# Nanobody variants against a GNAT family acetyltransferase

The target is an acetyltransferase (GNAT) family protein.

Target sequence: MELIELQDEDLSKFKMLLQESFQYGYENVYGKCEELILPEKDIDECLKKENSNAYVMKNDDSILGGVIVETNEKTQHNHLDFLFVSTSSQNKGIGQKIWEEIETLYPNTKIWETCTPYFDKRNIHFYVNKLGFHIVEFLNEKNPEPDWDKDHPMRDEEMFRFEKVMK

Starting nanobody, numbered sequentially along the chain: EVQLVESGGGVVQPGGSLRLSCAASGFIIRFFAMYWYRQAAGIERELIATITFDGGTSYVDSVKGRFTISRDNSENTMYLQMNSLRAEDTGLYYCARLAFNRPDIGYWGQGTLVTVSS

Predicted structure:
Amino acid sequence: MELIELQDEDLSKFKMLLQESFQYGYENVYGKCEELILPEKDIDECLKKENSNAYVMKNDDSILGGVIVETNEKTQHNHLDFLFVSTSSQNKGIGQKIWEEIETLYPNTKIWETCTPYFDKRNIHFYVNKLGFHIVEFLNEKNPEPDWDKDHPMRDEEMFRFEKVMK
Amino acid sequence: EVQLVESGGGVVQPGGSLRLSCAASGFIIRFFAMYWYRQAAGIERELIATITFDGGTSYVDSVKGRFTISRDNSENTMYLQMNSLRAEDTGLYYCARLAFNRPDIGYWGQGTLVTVSS
């Protein structure tokens, strides 16, 4: 079982498993739905970013999970975009193992950051209780994302912003 | 392939009403928070209405009681019902969505013009 860089031959399977993992989490809370909740385009936008890096955890022929991170080599303030575990591999500590390997791969990181919607209790539990992130901000109507760019639309999406300060 | 297309803008007298539409393609609107913004000439875009994925709504004070955001999930379309229109409501109206788990990435429509004049 090892974490390796995402290769082109694995890309379609990676995206499908990522979508399935989020679909499974959603359906366990809100019930079955026919439509995919995570559009492929949203994954593609993360992968297109200049400093984006994607990894898969494989056990021989099987993708057990994966992760997309965005790094800034100058600031070492890095972002966790997506972390997923395949639905067949959940509740076996795979997600925590993936994250521990990411922290090892980026040992100079000063701060890891991620966001999730306020209602996503599974991810909140995972980030805080398993990965050691801390809630540092609640983005909402009264505390919106700062507006550095007039074309930037998000002000009041109800999201928790998390940080993990490294040493 | 993610698209938001606004329509329903036009010229209306003060006190009049308009209904704006935001037709979405490439995603299913019921899974996302959706936003209406407006931009008057020479002014930055202003968030005016929000509908959350669970149906909660919020409005800026200047439009409360006059504007209603809603959506029709079967038509994959969001609406802004604007009543008791005033001259200061004149501007371009945009709908928007944020990327899944990435509040720093947004998708915008092209805007629809609303002009309130006598």
């Amino acid at each position: 079982m090892e974490l390796i860089e995402l290769q082109d031959e694995d890309l379609s399977k990676f995206k499908m498993l990522l979508q399935e993992s989020f679909q499974y989490g959603y359906e366990n809370v809100y019930g079955k739905c026919e439509e995919l909740i995570l559009p492929e385009k949203d994954i593609d936008e993360c992968l297109k970013k200049e400093n984006s890096n994607a990894y898969v955890m494989k056990n021989d022929d099987s993708i057990l999970g994966g992760v997309i991170v965005e790094t800034n080599e100058k600031t070492q303030h890095n972002h966790l975009d997506f972390l997923f575990v395949s639905t067949s591999s959940q509740n076996k500590g795979i997600g925590q193992k993936i994250w521990e390997e990411i922290e090892t791969l980026y040992p100079n990181t000063k701060i890891w950051e991620t966001c999730t919607p306020y209602f996503d209790k599974r991810n909140i539990h995972f980030y805080v209780n398993k990965l050691g992130f801390h809630i540092v901000e609640f983005l909402n109507e009264k505390n919106p994302e700062p507006d550095w760019d007039k074309d930037h639309p998000m002000r009041d999406e109800e999201m928790f912003r998390f940080e993990k300060v490294m040493k | 392939e993610v698209q938001l297309v606004e329509s329903g803008g036009g010229v209306v007298q003060p006190g009049g009403s308009l209904r704006l539409s935001c037709a979405a393609s490439g995603f299913i609107i019921r899974f996302f928070a959706m936003y209406w913004y407006r931009q008057a000439a020479g002014i930055e875009r202003e968030l005016i209405a929000t509908i959350t994925f669970d149906g909660g709504t919020s409005y800026v004070d200047s439009v409360k009681g006059r504007f209603t955001i809603s959506r029709d999930n079967s038509e994959n379309t969001m609406y802004l019902q604007m009543n008791s229109l005033r001259a200061e409501d004149t501007g371009l109206y945009y709908c928007a969505r944020l990327a899944f788990n990435r509040p720093d990435i947004g998708y915008w429509g092209q805007g629809t013009l609303v002009t309130v004049s006598s």

All structures are computed, and each effect on binding is a judgment drawn from the predicted interface, not a measurement.

## The CDR loops and their target partners

Trial 1 combines F53→I in CDR2 with F100→V in CDR3. Binder F53 rests on target F119, while F100 sits among target F22, I37, L38, D42 and F82. The prediction is essentially unchanged, so the starting design remains the reference. I53 keeps F119 and adds target Y30. V100 retains F22, L38, F82 and a backbone hydrogen bond to D42, suggesting that a smaller hydrophobic residue can serve here.

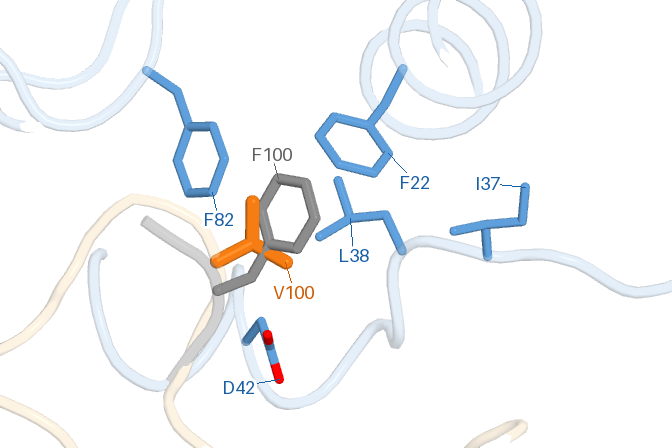
F100→V, with the old side chain gray, the new one orange, and target F22, I37, L38, D42 and F82 blue. Each close-up shows one of several predicted models, with close polar atoms joined by dashes; some don't hold up in repeat predictions, and the text doesn't count them.

Trial 2 pairs I28→R in CDR1 with F53→V, replacing residues that touch target E35 and F119, respectively. The variant comes out far behind in the prediction. It has no reliable placement on the target, so contacts cannot show which substitution is responsible.

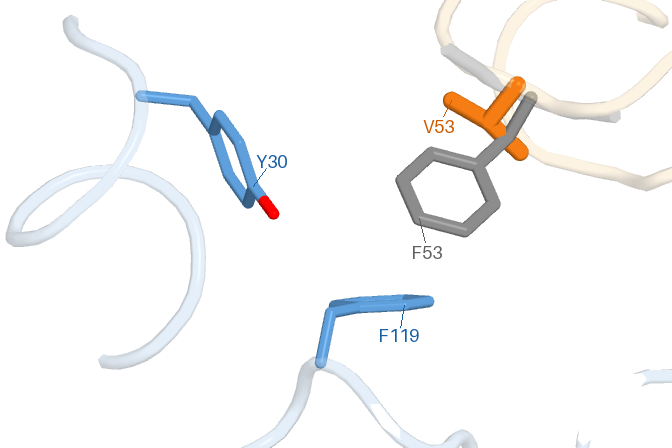
F53→V, overlaid on the reference pose beside target Y30 and F119.

Trial 3 makes R102→W in CDR3. The arginine forms salt bridges with target E70 and D81 and lies against H79, close to the like-charged K49. The substitution is predicted to destabilize the complex greatly. No dependable pose emerges, plausibly because a bulky neutral ring cannot pair with the acids.

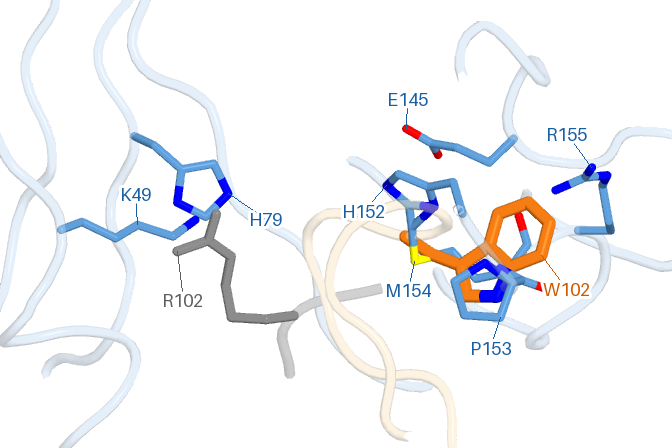
R102→W on the reference pose, with target K49, H79, H152 and M154.

Trial 4 introduces A99→L and D104→E in CDR3. A99 grazes target D42, while D104 has a salt bridge to target K49 and a backbone hydrogen bond to H152. The pair is predicted to stabilize the complex greatly and becomes the reference. L99 still only brushes D42, and E104 has no lasting partner. Elsewhere, new hydrogen bonds join binder S58 to target D156 and binder N101 to the backbone of target D81. The local contacts do not explain the gain, which may reflect a resettled loop, and neither substitution can be credited alone.

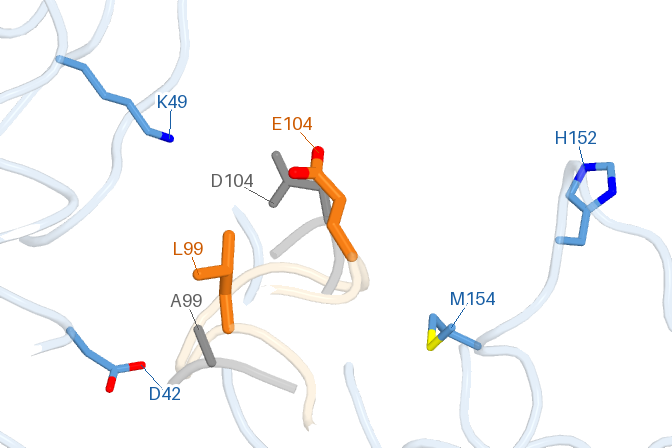
A99→L and D104→E with target D42, K49, H152 and M154.

Trial 5 tests Y107→L in CDR3, where the tyrosine leans on target K41 and D42 and hydrogen-bonds to the latter. The prediction puts it far behind the reference. Its placement is uncertain, and the loss of both ring and hydroxyl is a likely cause.

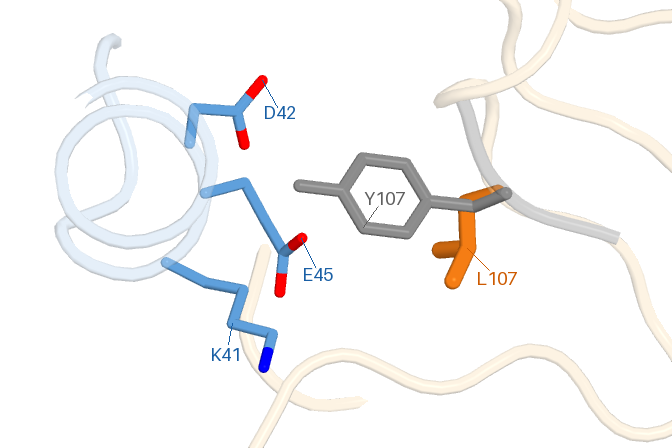
Y107→L on the reference pose, near target K41, D42 and E45.

## CDR1 near target E157

Trial 6 makes A33→V at a CDR1 position touching target E157. Predicted stability stays about level, and the reference is kept. Valine only skims E157, and binder L98 loses its contact with that residue, so the added bulk seems to offer nothing.

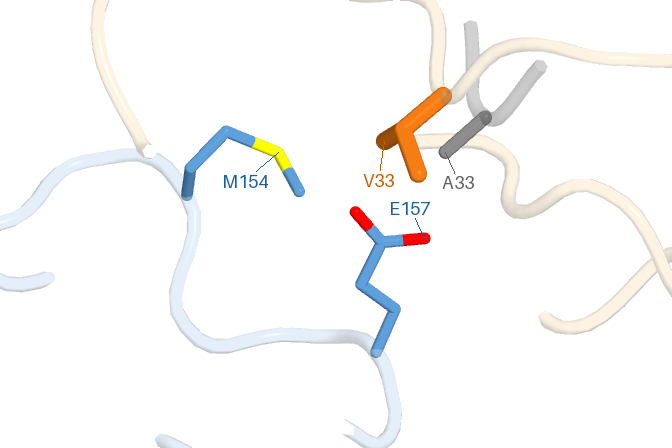
A33→V beside target M154 and E157.

Trial 7 joins Y35→H in CDR1 with I105→L in CDR3. Y35 lightly touches target P153, M154 and E157, and I105 has no stable target contact in this reference. Together they are predicted to destabilize the complex severely. The variant cannot be placed reliably. Such faint original contacts do not explain the loss, though either residue might help shape the loops.

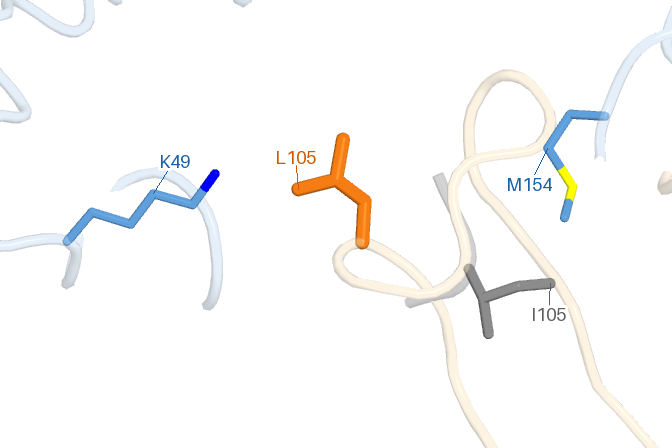
I105→L on the reference pose, with target K49 and M154.

## CDR3 around target D42, D81 and F82

Trial 8 combines R102→Y and Y107→A. R102 pairs with target E70 and D81 and hydrogen-bonds to H79, while Y107 engages target K41 and D42. This variant falls far behind in the prediction. No trustworthy pose results, which fits the earlier losses at each position, although their shares cannot be separated.

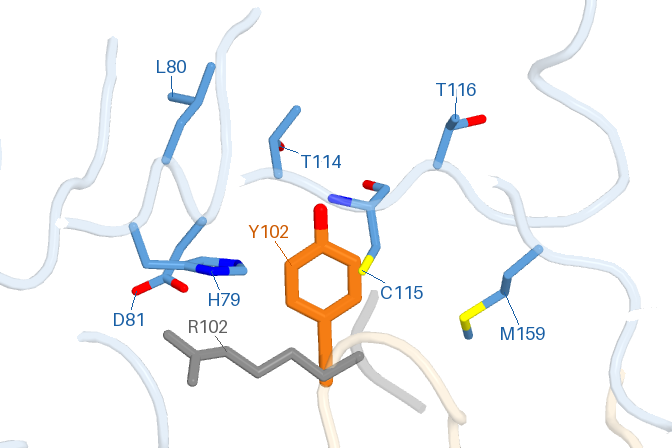
R102→Y on the reference pose, near target H79, D81, C115 and M159.

Trial 9, R97→E, reverses the charge of a CDR3 residue that forms a salt bridge with target D42. A large destabilization is predicted. The binding geometry is unresolved, probably because an acid facing D42 turns attraction into repulsion.

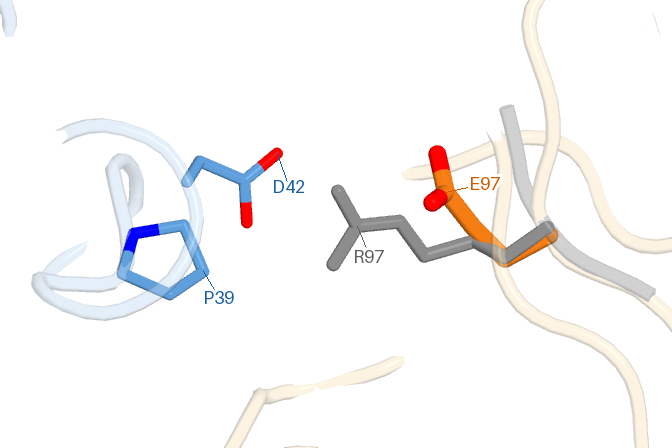
R97→E on the reference pose, beside target P39 and D42.

Trial 10 makes F100→N. The ring now contacts target F22, I37, L38, D42, F82, P117 and F119. Asparagine comes out far behind in the prediction, with no settled pose. Since valine is tolerated in trial 1, the likely problem is a polar amide in a mostly hydrophobic pocket, more than lost size.

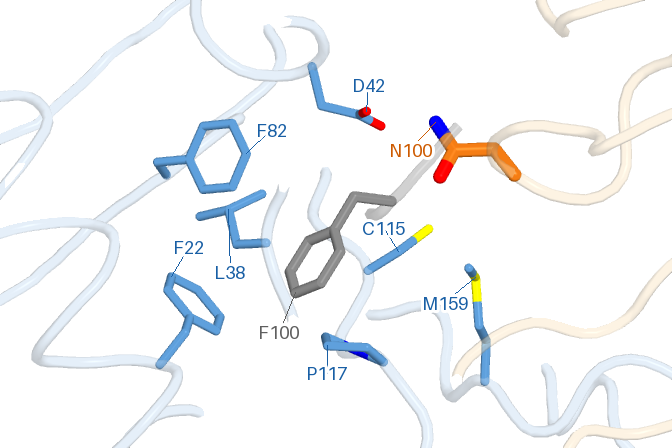
F100→N on the reference pose, among target F22, L38, F82 and P117.

Trial 11 tests R102→N, replacing the binder's link to target E70, H79 and D81. It is predicted to destabilize the complex sharply, and the pose is again uncertain. Tryptophan, tyrosine and asparagine all lack arginine's positive charge on a long flexible chain, which appears to be what this site needs.

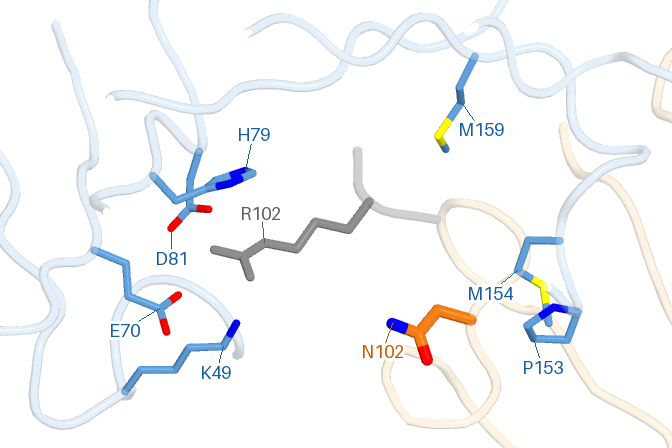
R102→N on the reference pose, with target K49, E70, H79 and D81.

## The target loops around E35 and D156

Trial 12 pairs I28→T in CDR1 with T57→I in CDR2. I28 lies against target E35, and T57 has no persistent target partner. The pair comes out ahead in the prediction and is carried forward as the reference. T28 still meets E35, and I57 finds no steady contact. Binder F53 loses target Y118, and binder N101 loses target D81 and F82. These contacts neither explain the gain nor assign it to one substitution.

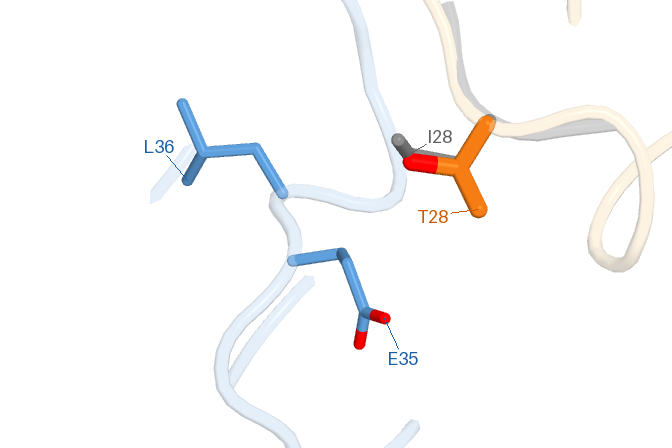
I28→T beside target E35 and L36.

Trial 13 combines F53→I and S58→D in CDR2. F53 touches target F119, and S58 hydrogen-bonds to target D156. The result is a large predicted destabilization. The pose shifts: I53 keeps F119, D58 meets target W148 instead of D156, and binder F31 and L98 lose target L36 and E157, respectively. Repulsion between D58 and D156 is a plausible cause, since F53→I is tolerated in trial 1, but neither substitution is tested alone.

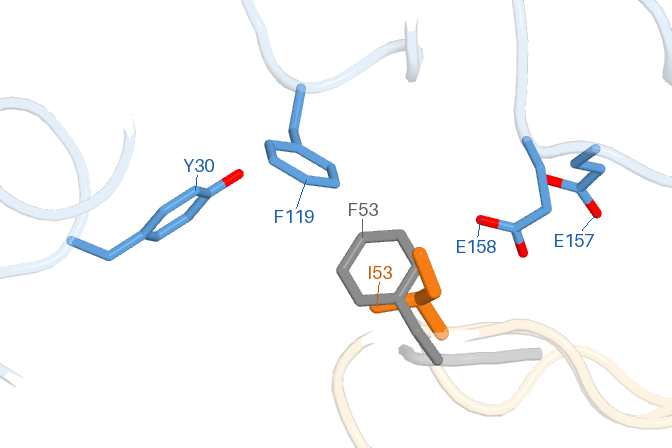
F53→I with target Y30, F119, E157 and E158.

Trial 14 makes L98→K in CDR3, where leucine rests against target P153 and E157. Lysine is predicted to stabilize the complex, and this variant becomes the reference. K98 forms a salt bridge with target D156, binder Y35 gains a hydrogen bond to the same acid, and binder T52 reaches E157. A positive charge likely suits this acidic loop better than a hydrocarbon does.

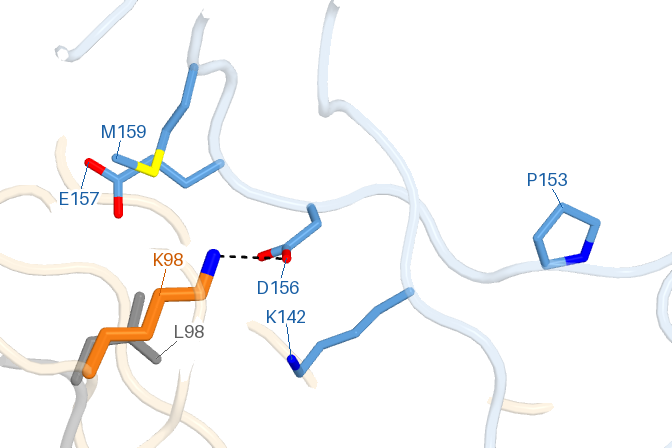
L98→K among target K142, P153, D156, E157 and M159.

Trial 15 tests F27→Y in CDR1, where the ring lies on target P39. The prediction is roughly a tie, and the reference stands. Tyrosine keeps that contact, and its hydroxyl apparently adds little.

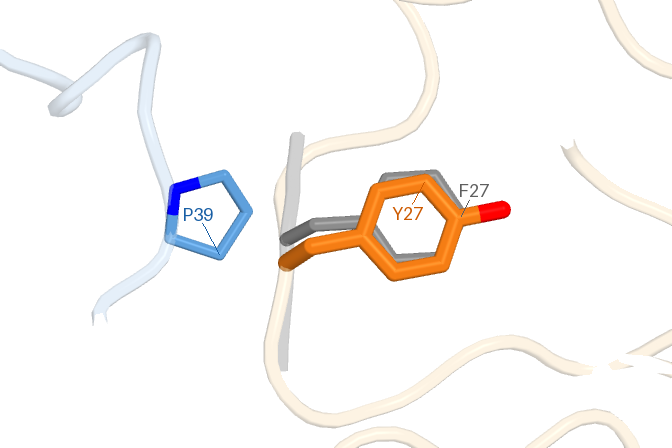
F27→Y beside target P39.

Trial 16 combines F32→Y in CDR1 with T50→R in CDR2. F32 contacts target P39, while T50 just reaches target M154, R155 and D156. The variant comes out behind in the prediction and is dropped. Y32 hydrogen-bonds to the backbone of target I37, R50 lies along M154, and binder F53 gains target E158. However, binder F27 loses P39, A33 loses target E157, and Y35 loses its hydrogen bond to D156. Those losses may outweigh the gains, with neither substitution singled out.

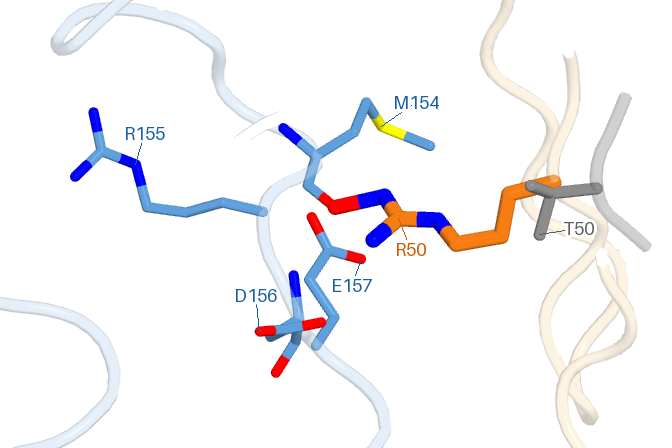
T50→R near target M154, R155, D156 and E157.

## The whole interface

The best design carries I28→T, T57→I, L98→K, A99→L and D104→E. It comes out far ahead of the start in the prediction, with a confidently modelled interface.

Final sequence: EVQLVESGGGVVQPGGSLRLSCAASGFTIRFFAMYWYRQAAGIERELIATITFDGGISYVDSVKGRFTISRDNSENTMYLQMNSLRAEDTGLYYCARKLFNRPEIGYWGQGTLVTVSS

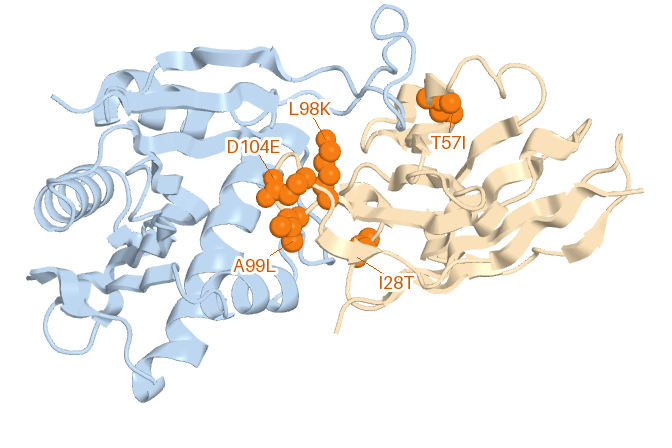
The final complex, with the target pale blue, the binder pale orange, and side chains that differ from the start as orange spheres.

The predictions favor a CDR3 that meets the target's acids with positive charges: binder R97 at target D42, K98 at D156, and R102 at E70 and D81. They also favor a hydrophobic residue at binder position 100, facing target F22, L38 and F82, and a tyrosine at 107 that hydrogen-bonds to D42. L99 and E104 are favored as a pair, as are T28 and I57, for reasons the contacts leave open.

Around this core, the modelled interface uses binder F27, F31 and F32 to cover the target's C33 to P39 stretch, with binder R30 pairing with target E35. Binder F53 supplies a hydrophobic surface for target Y30 and F119, while binder Y35 and S58 hydrogen-bond to target D156 and the R155 backbone.

The predictions disfavor an acid at binder position 97, a small polar residue at 100, neutral replacements at 102 and aliphatic ones at 107. On less direct evidence, they also argue against an acid at 58, beside the target's already acidic loop.